Designing a minibinder against a Marinobacter DUF6482 family protein

This site on a DUF6482 family protein from Marinobacter posed a problem of mixed chemistry: a helical binder had to cover greasy side chains on a helix, strands and loops while accommodating the polar groups between them. All structures and effects on binding came from computational prediction, not measurement.

Target sequence: MRITLEELRQAANVTIERVDILSLEGQRYMATLYMGGRGQVLSDDHGQTLLFRSSWEIKDTLAVFEPQRLVIIHPSAYNEMIGMDPAPVPPLSIDLQRRKS

Starting binder: SLEEIIKYYEKRFRKEAKKFVKEFKEEMKGELDEEDLEIIQMLINHNLKTLRAALKNHPNLSEKEREKVLKKAVRLMKRAVRGEFQ

The binder's second helix lay along the target's Tyr78, Val89, Leu92 and Ile94, and its third reached the target's Met81, Glu80 and His74. Each mutant was built on, and compared with, the running best. Mutations always refer to the binder.

The first mutant, p.Met42Ala/p.Leu43Ile/p.Leu76Glu, left predicted affinity about the same and was set aside. Ala42 still touched target Leu92, while Ile43 kept target Ile94 but lost His74 and Leu92. Glu76 put a like charge beside target Glu80, whose salt bridge to binder Arg79 disappeared. These contacts did not explain the lack of a penalty.

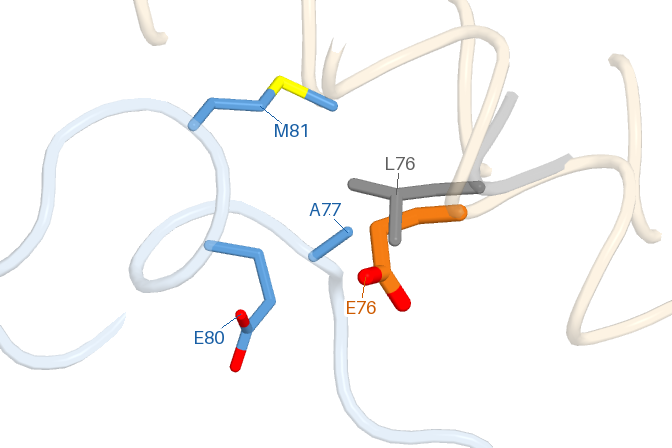
Close-up of p.Leu76Glu with target Ala77, Glu80 and Met81 (old side chain gray, new one orange, target residues blue). Throughout, dashed lines are the polar contacts of just the one model drawn; the text follows the consensus of the predictions, so the two can differ.

Upon p.Ile39Lys/p.Leu43Ala/p.Lys49Leu/p.Ala54Met, the complex was predicted to form far less readily. No reliable pose emerged. Binder Ile39 and Leu43 had both covered target Ile94, so adding a charge and removing bulk there plausibly hurt.

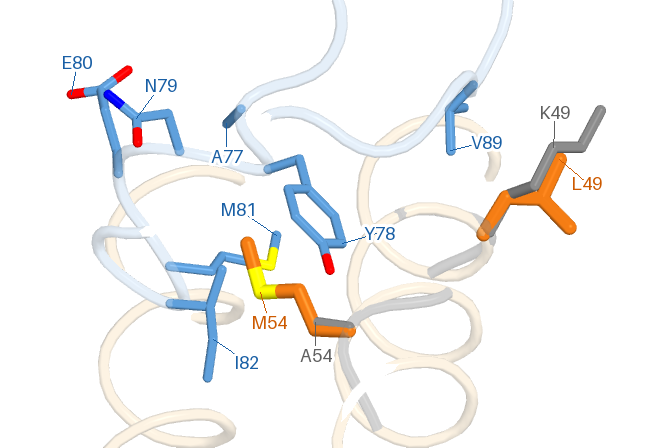
Mutations p.Ala54Met and p.Lys49Leu, overlaid on the earlier pose, near target Tyr78, Met81, Ile82 and Val89.

In the prediction, p.Lys49Asn/p.Thr50Phe/p.Ala54Trp/p.His58Trp appeared to compromise binding, and the placement was uncertain. Binder Thr50, Ala54 and His58 had surrounded target Tyr78, with His58 hydrogen-bonded to it. Large rings at all three positions may have crowded that tyrosine.

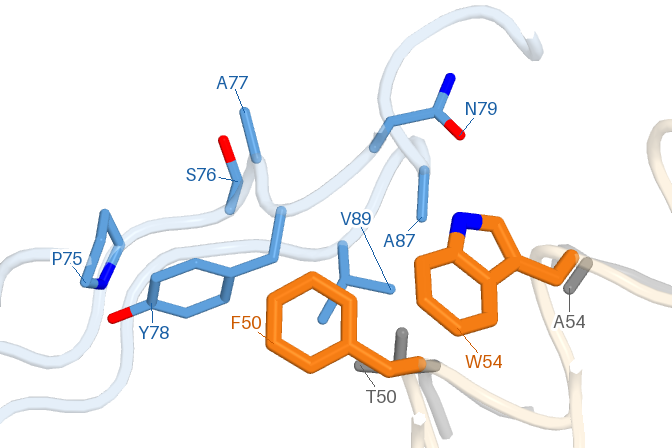
Mutations p.Thr50Phe and p.Ala54Trp near target Ser76, Ala77, Tyr78 and Val89.

Relative to the running best, p.Glu35Leu/p.Leu43Ile/p.Lys49Glu seemed to leave modelled complex formation unaffected, and was not kept. Leu35 settled against target Arg99, while Ile43 only grazed target His74 and Leu92. Residue 49 stayed on target Val89 despite its charge reversal, suggesting that this contact relied on the side chain's carbons.

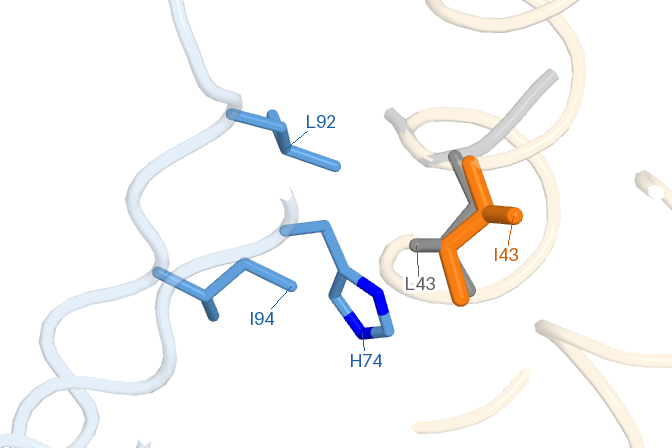
Mutation p.Leu43Ile with target His74, Leu92 and Ile94.

Predicted binding after p.Lys49Leu/p.Ala54Ile/p.Glu84Asp moved upward, making this the running best. Leu49 offered target Val89 a wholly nonpolar partner. Ile54 reached target Met81 and Ile82 as well as Tyr78, probably filling space that alanine had left. The shorter Asp84 kept the hydrogen bond to target His74 and bonded to target Ser55 through the backbone. No single mutation could be credited.

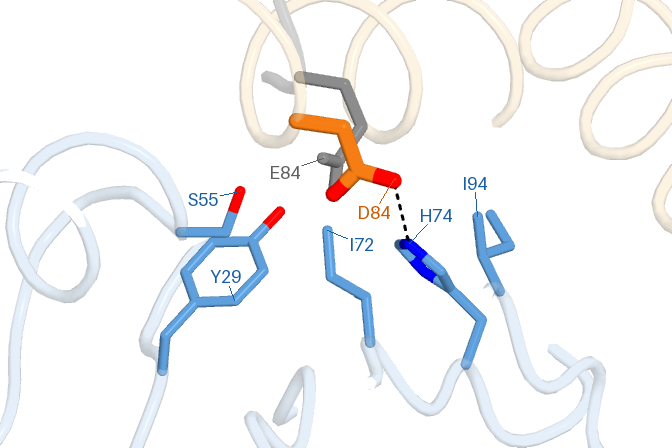
Mutation p.Glu84Asp with target Tyr29, Ser55, Ile72 and His74.

The p.Glu35Asn/p.Ala53Met/p.Leu76Phe/p.Asp84Ser change sharply decreased predicted affinity and gave no trustworthy structure. It removed both the acid at binder position 35, by then paired with target Arg99, and the acid bonded to target His74. Added bulk beside target Tyr78 and Glu80 may also have contributed.

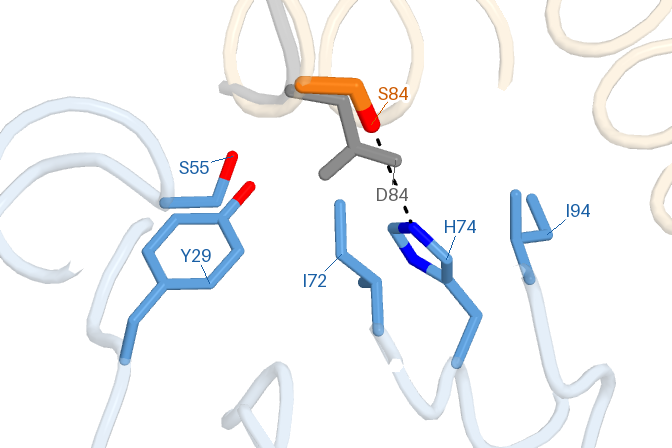
Mutation p.Asp84Ser with target Tyr29, Ser55, Ile72 and His74.

Upon p.Leu61Trp/p.Asp84Ala, the modelled complex formed far less readily, again without a dependable pose. Alanine could not replace the carboxylate's hydrogen bond to target His74. This second failure without the acid suggested that it mattered, although tryptophan may also have been too large where binder Leu61 had met target Ile82.

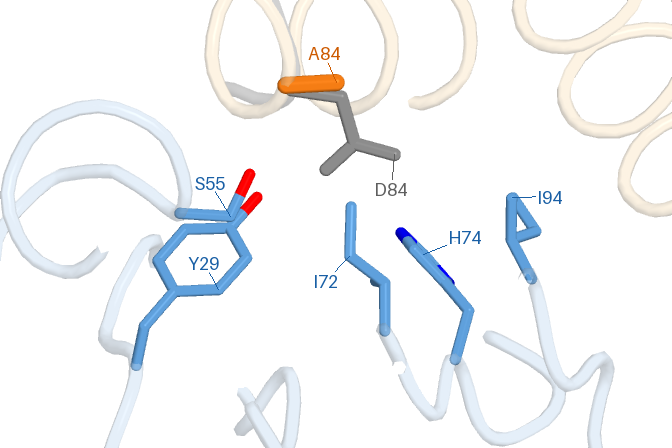
Mutation p.Asp84Ala with target Tyr29, Ser55, Ile72 and His74.

The p.Ile39Val/p.Ala53Tyr/p.Ala73Lys mutant appeared to weaken predicted binding. Val39 stayed on target Ile94, and Tyr53 extended beyond target Tyr78 to Ala87 and Pro88. Lys73, however, brought a charge next to target Met81, and binder Glu35 and Thr50 lost their polar links to target Arg99 and Ser76. The wider reach seemingly did not compensate.

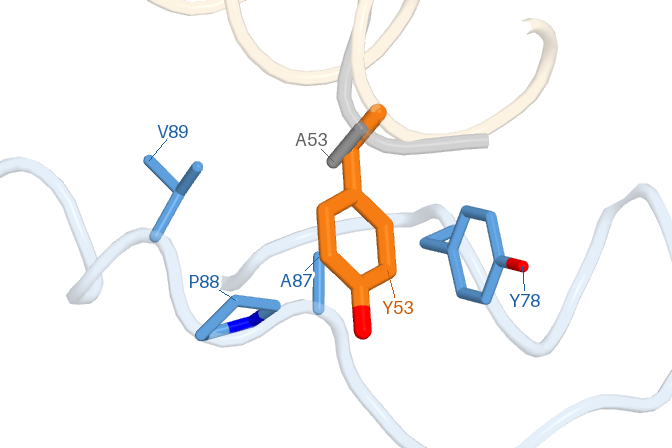
Mutation p.Ala53Tyr with target Tyr78, Ala87, Pro88 and Val89.

Relative to the running best, p.Leu76Ile/p.Arg79Thr seemed to favor complex formation in the model, and was carried forward. Ile76 touched target Ala77 and Met81 in addition to Glu80. Thr79 remained against target Gln27 but gave up the salt bridge to target Glu80. Closer nonpolar packing may have been worth more than that ion pair.

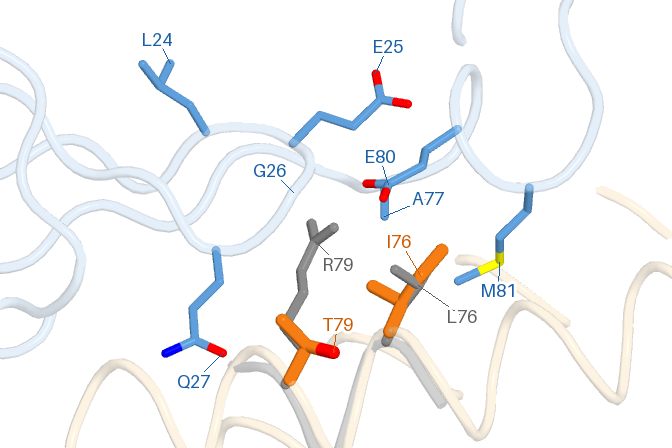
Mutations p.Leu76Ile and p.Arg79Thr with target Gln27, Ala77, Glu80 and Met81.

Computed binding after p.Asn47Tyr/p.Ile54Ala/p.Ile76Lys/p.Asp84Glu moved downward. Tyr47 met target Ser76 and Lys76 formed a salt bridge with target Glu80, but binder positions 54 and 76 both lost target Met81. Glu84 also lacked the hydrogen bonding to target Tyr29 that aspartate had acquired. Uncovering the methionine and disturbing this polar cluster were both plausible costs.

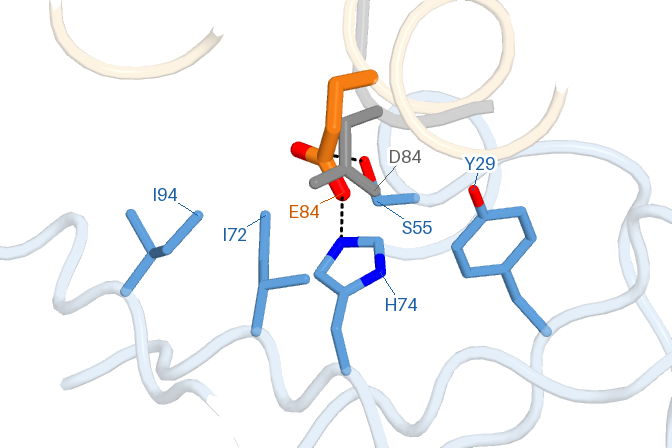
Mutation p.Asp84Glu with target Tyr29, Ser55, Ile72 and His74.

The p.Met42Lys/p.Thr50Ile change did not noticeably alter predicted affinity, so the running best stood. Lys42 lay on target Leu92 as methionine had. Ile50 traded threonine's hydrogen bond to target Ser76 for broader packing that included target Ala77 and Val89, perhaps an even exchange.

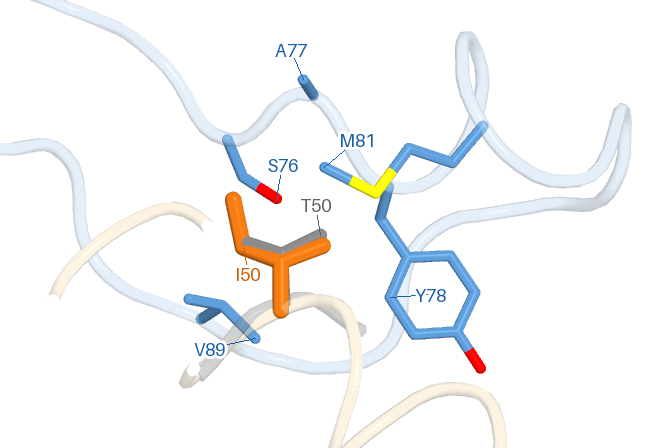
Mutation p.Thr50Ile with target Ser76, Ala77, Tyr78, Met81 and Val89.

Upon p.Ile39Ala/p.Met42Ile/p.Ala53Phe/p.Ile54Lys, the complex was expected to form much less readily. Ile42 kept target Leu92, but Ala39 scarcely reached target Ile94, and Phe53 left target Tyr78 for Pro88 and Val89. Lys54 gained backbone hydrogen bonds and a salt bridge to target Asp85, yet placed a charge in a greasy patch. Binder His58 also lost its bond to target Tyr78. The new polar contacts apparently could not offset these disruptions.

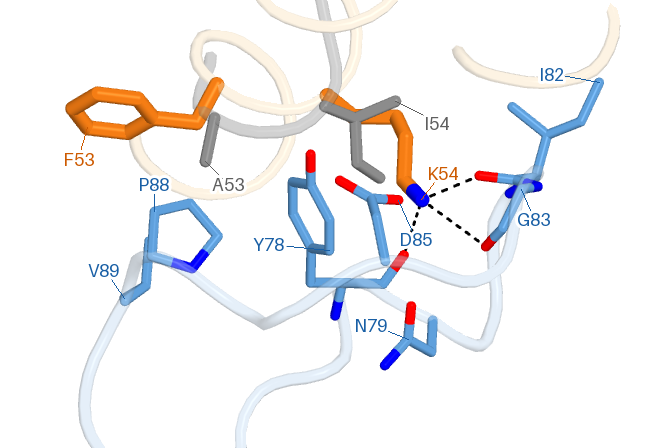
Mutations p.Ile54Lys and p.Ala53Phe with target Tyr78, Ile82, Asp85, Pro88 and Val89.

The p.Asp33Ser/p.Met42Tyr mutant appeared to compromise modelled binding. Ser33 lost aspartate's salt bridge to target Arg99, while Tyr42 simply took methionine's place on target Leu92. The lost charge pair was the more visible explanation, but a poor fit of the ring remained possible.

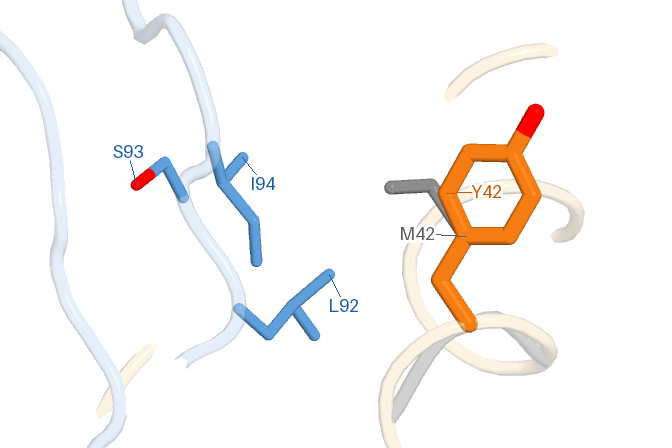
Mutation p.Met42Tyr with target Leu92, Ser93 and Ile94.

In the model, p.Lys25Arg/p.Asn47Phe/p.Thr50Asn/p.Ala53Val seemed to favor complex formation, and became the running best. Phe47 covered target Ala77 and Met81, where asparagine had made little contact. Asn50 kept the hydrogen bond to target Ser76 and added bonds to the backbone of target Ala77 and Tyr78, a role well suited to an amide. Val53 bridged target Tyr78 and Val89, while Arg25 made no lasting contact.

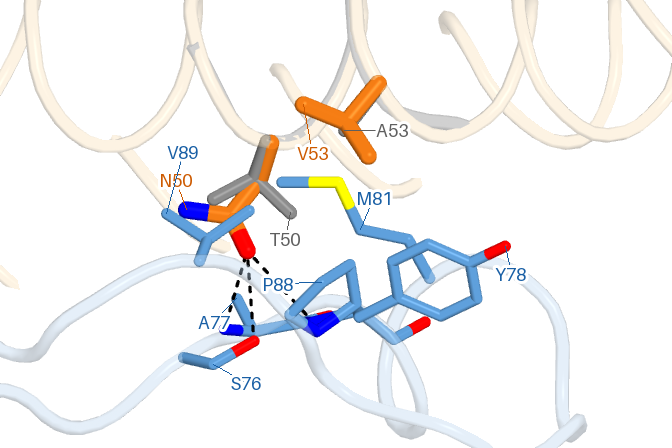
Mutations p.Thr50Asn and p.Ala53Val with target Ser76, Ala77, Tyr78, Met81 and Val89.

Predicted binding after p.Ile39Trp/p.Phe47Met/p.Gly83Ser/p.Gln86Leu moved steeply downward, with no credible pose. Binder Gly83 had formed a backbone-to-backbone hydrogen bond with target Ser55, a close approach that might not admit a side chain. Extra bulk against target Ile94, or loss of the ring over target Met81, could equally have been responsible.

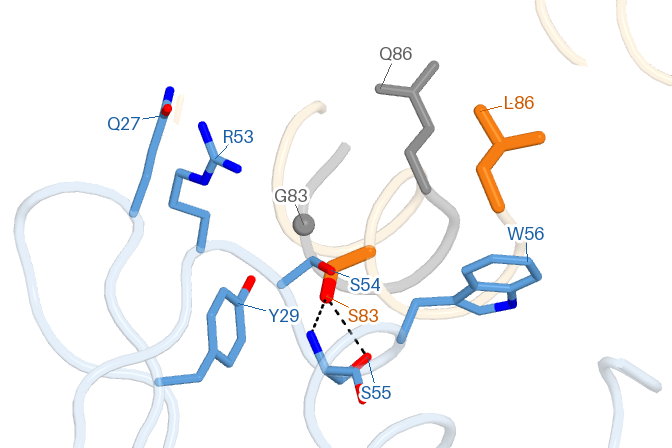
Mutations p.Gly83Ser and p.Gln86Leu with target Ser54, Ser55 and Trp56.

The p.Met42Arg/p.His46Tyr/p.Leu51Phe/p.Phe85Leu change increased predicted affinity and was kept. Arg42 exchanged packing on target Leu92 for a hydrogen bond to the backbone of target Ser93. Tyr46 bonded to the backbone of target His74, Ser76 and Pro90, and extended histidine's packing on target Pro91 and Leu92 to Ser76, Val89 and Pro90. Phe51 and Leu85 only brushed the target, so the gain probably came from the first two mutations.

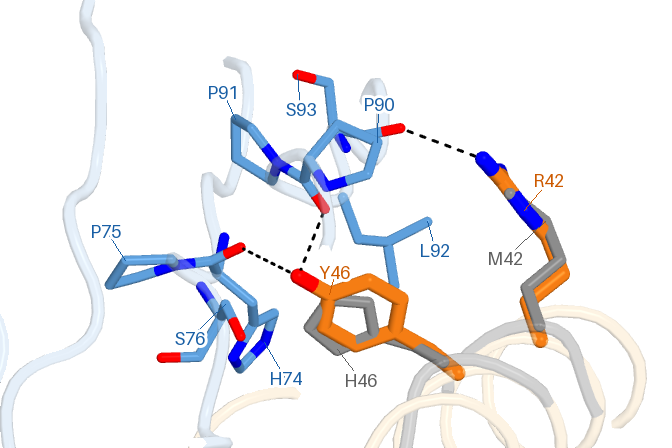
Mutations p.His46Tyr and p.Met42Arg with target His74, Ser76, Pro90, Pro91, Leu92 and Ser93.

This last mutant was the overall best, with a confidently modelled interface and far better predicted binding than the start. It combined p.Lys49Leu/p.Ala54Ile/p.Glu84Asp, p.Leu76Ile/p.Arg79Thr, p.Lys25Arg/p.Asn47Phe/p.Thr50Asn/p.Ala53Val and p.Met42Arg/p.His46Tyr/p.Leu51Phe/p.Phe85Leu.

Final binder: SLEEIIKYYEKRFRKEAKKFVKEFREEMKGELDEEDLEIIQRLINYFLLNFRVILKNHPNLSEKEREKVLKKAVRIMKTAVRGDLQ

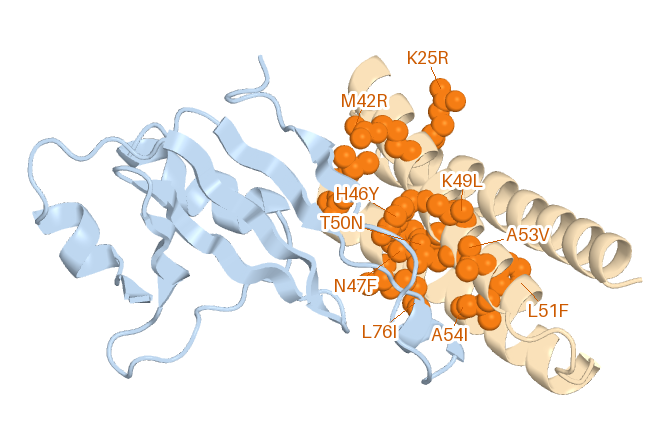
The final complex, with the target pale blue, the binder pale orange and side chains that differ from the start as orange spheres.

Because mutations always came in groups, the preferences for individual positions remained inferences. The predictions favored nonpolar cover for the target's Tyr78, Met81, Ile82 and Val89, supplied by binder Phe47, Leu49, Val53, Ile54, Leu61 and Ile76, with binder Ile39 and Leu43 over target Ile94. They also favored side chains able to bond to the target's backbone, namely Arg42, Tyr46 and Asn50. Binder Asn57 and His58 held target Tyr78, while the short acid Asp84, next to Gly83, suited the target's Tyr29, Ser55 and His74.

The predictions argued against removing the acid at binder position 84, replacing Ile39, placing side chains larger than valine at 53 or large rings at 50, 54, 58 and 61, and putting lysine against target Met81. New salt bridges did not rescue mutants that disturbed this nonpolar cover. The best-predicted binder paired well-fitted hydrophobic packing with hydrogen bonds to the target's backbone.